User: The target is the TrpR like protein, YerC/YecD, from Candidatus Daviesbacteria.

Target sequence: MTKLSSIPVHAKRMGIFISNLWNAITLIENRDETANFFRALLTPTEIRMMAKRVQIAKMLLEGYKYEDIRNFIRVTDRTISSVNNQLQFGEGSYVKTIERLIKIEIKQQERLEGKSSILDTGPYTGKGTSEWLLGKVAAKGLNYLKRKSVITDIKESSK

Starting minibinder sequence: GDDDFDENNEDDRFDALMMLLFYMAATMKSGMSPEEQWLSFKDFLRENGYHKALEYVESLEEDS

Model: All structures and binding outcomes here are computed predictions, not measurements.

User: What does R13S/D15N do to the starting binder?

Model: Predicted binding is weaker, and the design has no reliable pose. Both positions are in helix 1, where Arg13 has no lasting target contact, but Asp15 forms a salt bridge with target Arg53, hydrogen-bonds to Thr79 and rests against Ser82. Losing that negative charge is the likelier cause. The starting design remains the template.

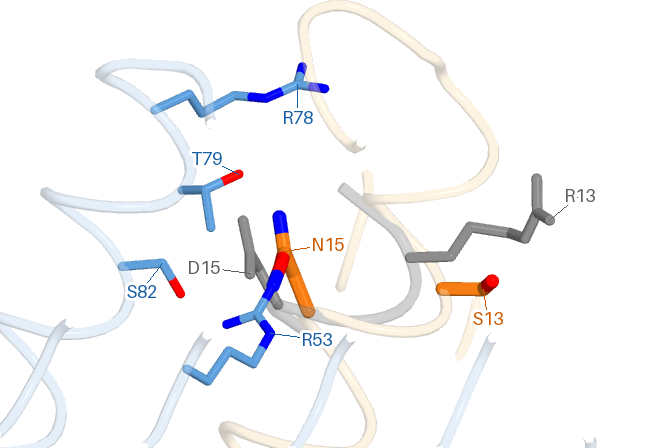
R13S/D15N near target Arg53, Arg78, Thr79 and Ser82, with old side chains gray, new ones orange and target residues blue. Throughout, dashed lines are the polar contacts of just the one model drawn; only those that persist from model to model count as bonds in the text.

User: What about E35G/E62K?

Model: This design is predicted to bind much more tightly and becomes the template. In helix 2, Glu35 lies against target Ile16, whereas Gly35 grazes Ile7, Ala11, Lys12 and Gly15. Removing the side chain may let the helix settle closer: binder Glu36 now reaches target Ile7, and Leu39 reaches Ala11, although some helix 1 contacts disappear. Position 62 in helix 3 makes no steady contact either way, but its contribution cannot be excluded.

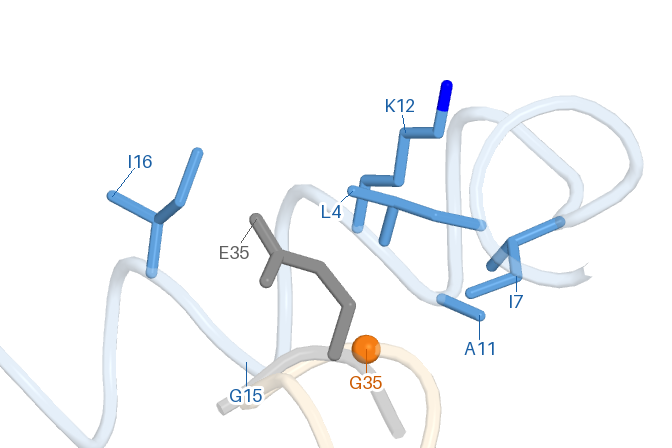
E35G beside target Ile7, Ala11, Lys12, Gly15 and Ile16.

User: How does F5N/A25I fare?

Model: Predicted binding is far weaker, with no dependable pose, so the template stays. Binder Phe5, in the opening loop, leans on target Arg78, and Ala25 in helix 1 meets Trp22. Asparagine gives up the aromatic surface, while branched isoleucine may crowd the tryptophan.

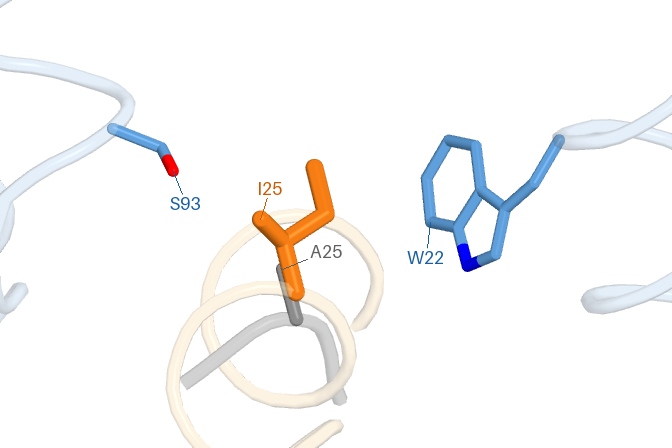
A25I near target Trp22 and Ser93.

User: And L21A/E36K?

Model: The pair is predicted to destabilize the complex greatly and is dropped. Binder Leu21 in helix 1 contacts target Trp22, and Glu36 contacts Ile7. Alanine offers less hydrophobic surface and lysine reverses a charge, but no trustworthy pose shows which matters.

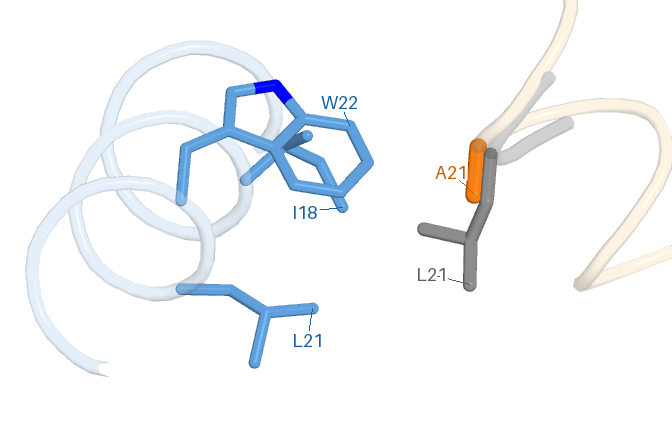
L21A overlaid on the template's pose, near target Ile18, Leu21 and Trp22.

User: What happens with F14M/S64A?

Model: Predicted binding is stronger, and both mutations enter the template. Binder Met14 in helix 1 sits against target Glu46, Met49, Met50 and Arg53, as phenylalanine does, perhaps fitting better through flexibility. At the binder's tail, Ala64 keeps the backbone hydrogen bond to target Arg13 and adds contact with target Met14, which binder Glu61 also reaches. Either mutation could be responsible.

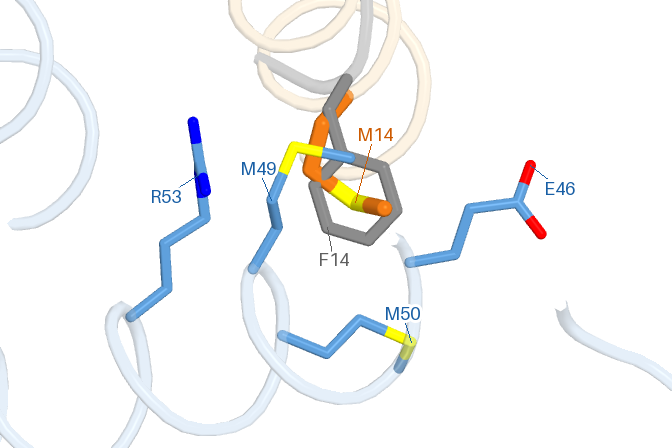
F14M among target Glu46, Met49, Met50 and Arg53.

User: What does M18Q/L60I do?

Model: It is predicted to bind much more weakly, leaving the template unchanged. Binder Met18 in helix 1 only brushes target Met50, Arg53 and Gln86, while Gln18 hydrogen-bonds to Arg53 and presses against Gln86. In helix 3, Ile60 touches target Met14 more firmly than leucine does. These added contacts do not explain the loss.

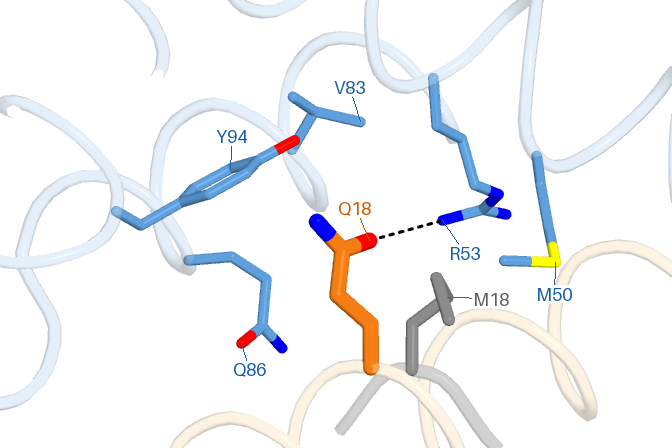
M18Q near target Met50, Arg53, Val83, Gln86 and Tyr94.

User: How about D15M/F22M?

Model: Predicted binding is much weaker, so neither is kept. Binder Met15 contacts target Ser82 and makes a backbone hydrogen bond with Gln86, but lacks aspartate's salt bridge to Arg53. Further along helix 1, Met22 keeps phenylalanine's contact with target Tyr94 but loses Gln86. As with Asn15, the missing charge is a plausible cost.

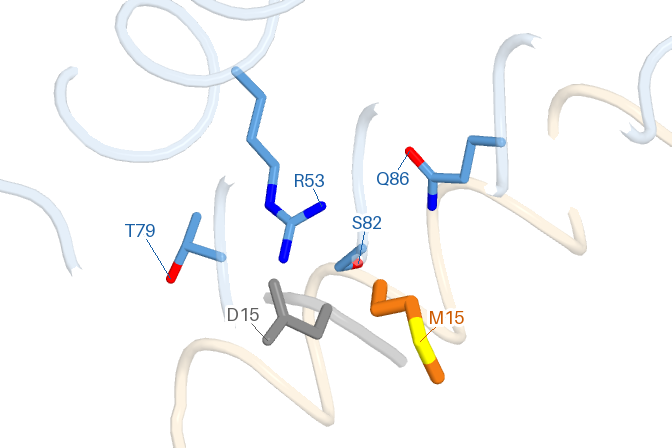
D15M near target Arg53, Thr79, Ser82 and Gln86.

User: And M14V/E36I?

Model: This is predicted to destabilize the complex substantially, and the template stands. Binder Val14 reaches only target Met49, losing Glu46, Met50 and Arg53, and binder Asp11 loses its salt bridge to Arg53. Ile36 retains target Ile7 but not glutamate's contact with Leu4. Valine is probably too short for this site.

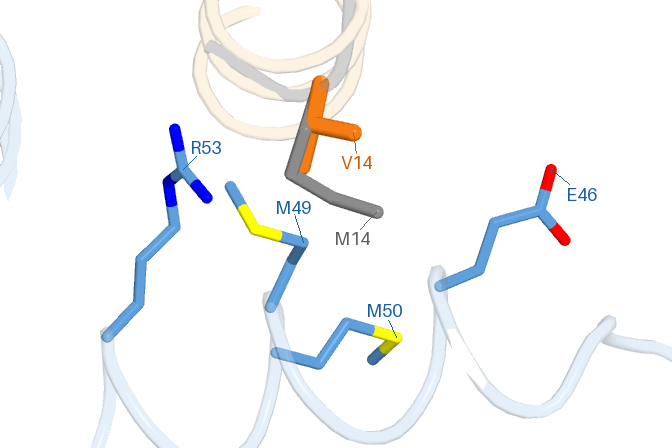
M14V beside target Glu46, Met49, Met50 and Arg53.

User: What comes of M18I/E36Y?

Model: The design is predicted to bind far more weakly and is set aside. Binder Ile18 settles against target Gln86, without methionine's light touches on Met50 and Arg53, while Tyr36 keeps Ile7 and loses Leu4. The pose also shifts, perhaps because one of the new shapes fits poorly.

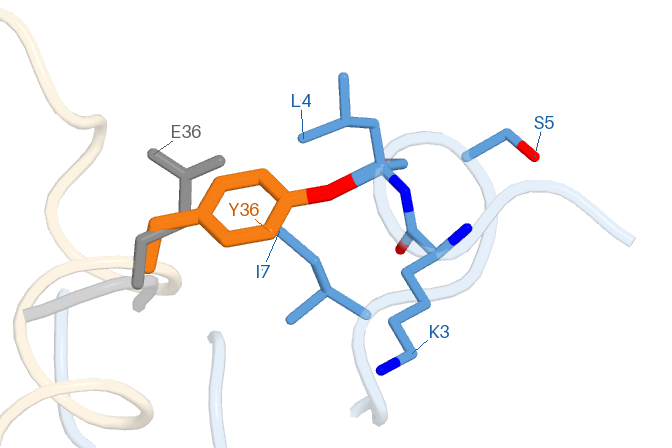
E36Y near target Lys3, Leu4, Ser5 and Ile7.

User: What about L60M/E61P?

Model: Predicted binding is far weaker, the pose is uncertain, and the template is retained. Binder Leu60 just skims target Met14, while Glu61 lies against His10 and Met14. Proline lacks a backbone amide hydrogen and may distort the end of helix 3.

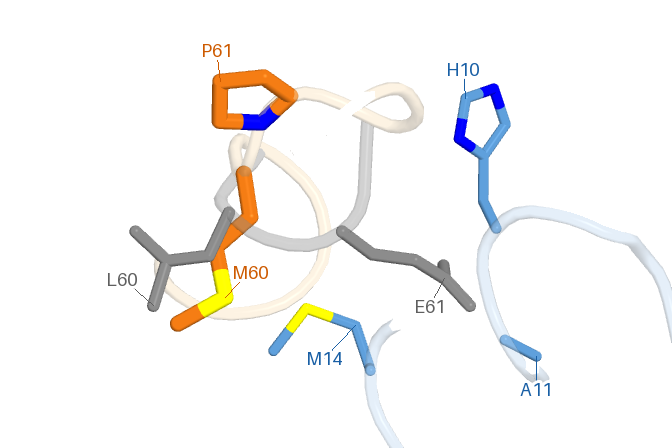
L60M/E61P overlaid on the template's pose, near target His10, Ala11 and Met14.

User: How does F5Y/E10P do?

Model: It is predicted to destabilize the complex markedly and is discarded. Binder Tyr5 grazes target Arg78, as Phe5 does in this template. Early in helix 1, Pro10 hardly reaches target Met49, which glutamate rests against. That loosening may contribute, though the contact changes seem small for so large a drop.

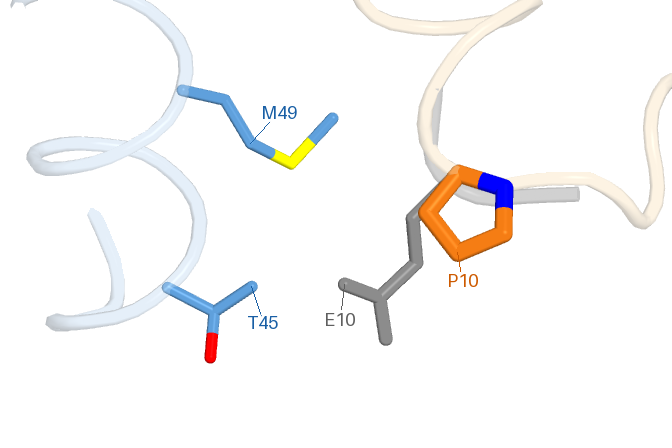
E10P near target Thr45 and Met49.

User: And D11E/M24W?

Model: This design is predicted to bind more tightly and becomes the template. In helix 1, Glu11 preserves the salt bridge and backbone hydrogen bond to target Arg53, and the longer residue also meets Met49. Binder Trp24 extends methionine's contact with target Ile18 to Gly15 and Trp22, while binder Leu20 regains Ile18. Both mutations add packing, so both may help.

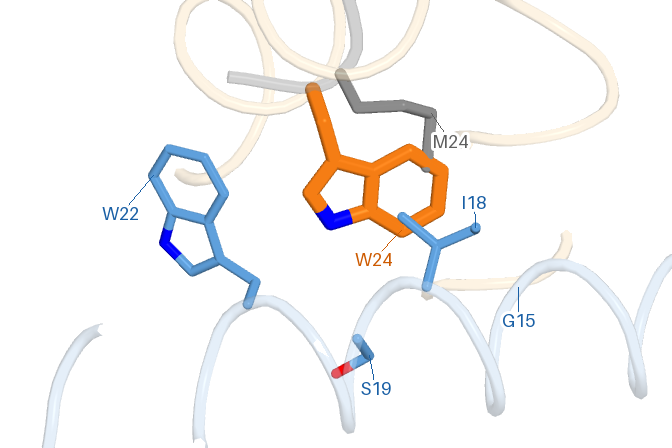
M24W beside target Gly15, Ile18, Ser19 and Trp22.

User: What does E10D/M14A do?

Model: Predicted binding is much weaker, with no convincing pose, and neither mutation carries forward. Both shorten binder side chains that contact target Met49. Alanine probably also leaves the space beside Glu46, Met50 and Arg53 unfilled, echoing valine.

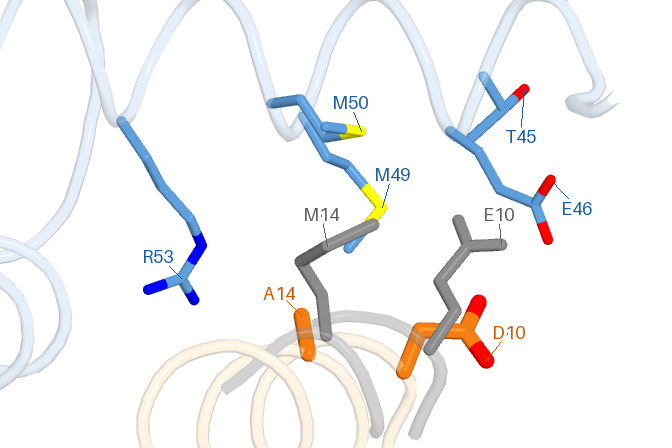
E10D/M14A near target Thr45, Glu46, Met49, Met50 and Arg53.

User: How about E11S/L60D?

Model: It is predicted to bind far more weakly and finds no reliable pose, so the template stays. Binder Ser11 cannot replace glutamate's salt bridge to target Arg53 and offers less surface to Met49. Asp60 puts a charge where leucine brushes target Met14, which may also be costly.

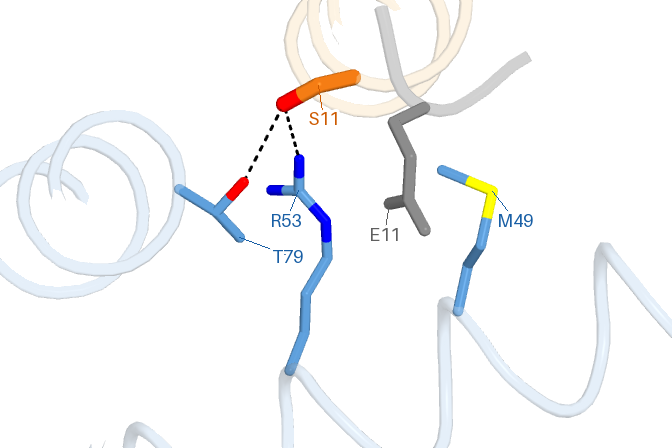
E11S near target Met49, Arg53 and Thr79.

User: What happens with M14F/F22L?

Model: Predicted binding is weaker, and the pair is not adopted. Binder Phe14 touches the same target residues as methionine. Leu22 keeps target Gln86 but trades Tyr94 for Phe89, and binder Asp4 swaps its salt bridge with Arg78 for a backbone hydrogen bond. Losing the aromatic pairing with Tyr94 may matter, though the reversion at 14 could too.

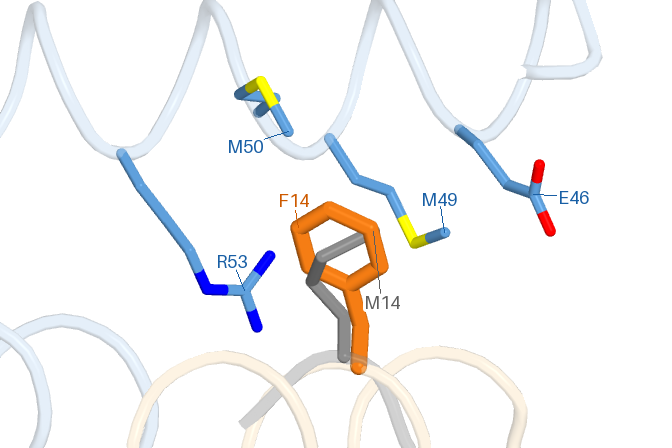
M14F among target Glu46, Met49, Met50 and Arg53.

User: And E10Y/E11N?

Model: These are predicted to destabilize the complex greatly, so the template holds. Binder Tyr10 keeps target Met49 and adds hydrogen bonds to the backbone of Glu46 and Met50. Asn11 hydrogen-bonds to target Arg53 and Thr79, but the salt bridge to Arg53 is gone, as is binder Asp4's to Arg78. The new hydrogen bonds apparently do not compensate.

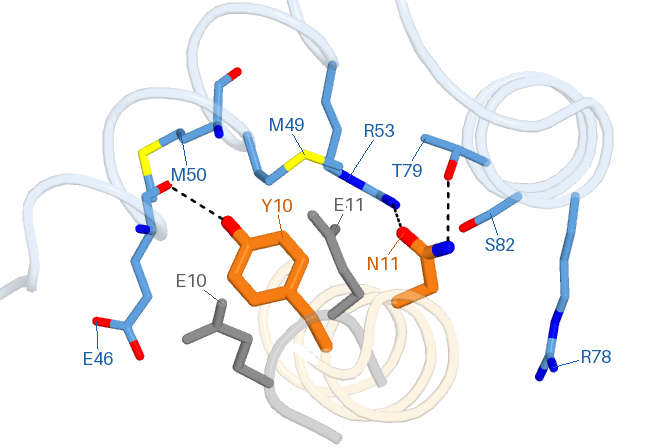
E10Y/E11N near target Glu46, Met49, Met50, Arg53, Arg78 and Thr79.

User: What about F22T/E36L?

Model: The design is predicted to bind much more weakly and is not kept. Binder Thr22 touches target Phe89 in place of Gln86 and Tyr94, and Leu36 loosens the contact with Ile7. Binder Ala25 and Met28 also lose target Trp22, suggesting that this end of helix 1 sits less snugly.

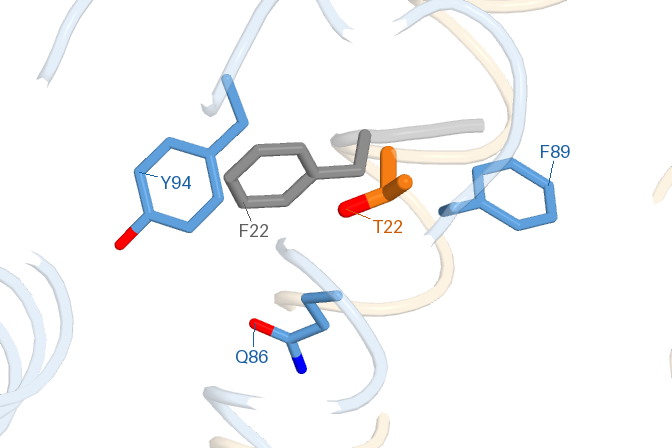
F22T near target Gln86, Phe89 and Tyr94.

User: Which design is best overall?

Model: It is the template carrying D11E/F14M/M24W/E35G/E62K/S64A. Its interface is modelled with confidence, and it is predicted to bind far more tightly than the start.

Final sequence: GDDDFDENNEEDRMDALMMLLFYWAATMKSGMSPGEQWLSFKDFLRENGYHKALEYVESLEKDA

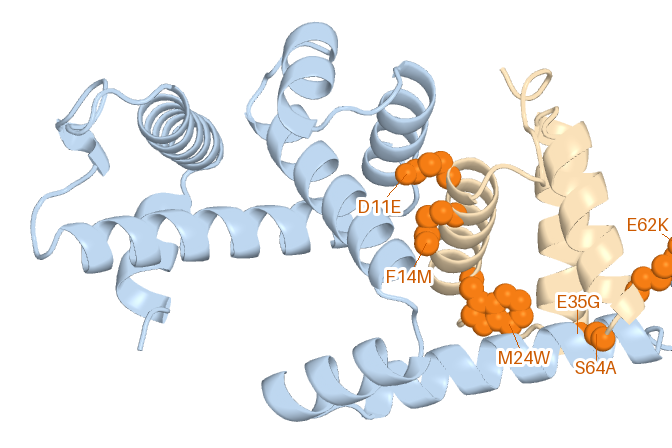
The final complex, with the target pale blue, the binder pale orange and mutated side chains as orange spheres.

User: What does this target want from a binder?

Model: The predictions favor acidic residues facing the target's arginines: binder Glu11 and Asp15 at Arg53, and Asp4, Asp12 and Asp15 at Arg78. Binder position 14 appears to need a long hydrophobic side chain, such as methionine, against target Met49 and Met50, and position 22 an aromatic ring against Gln86 and Tyr94.

They also favor binder Trp24 against target Ile18 and Trp22, glycine at 35 where helix 2 approaches the target, and binder Glu61 and Ala64 against target Met14. Since mutations come in pairs, these individual preferences are inferences.

Predicted binding is weaker in designs that neutralize binder position 11 or 15, shorten 14 or 21, enlarge 25, put proline at 10 or 61, or replace Met18, Phe22, Glu36 or Leu60, so those changes are best avoided.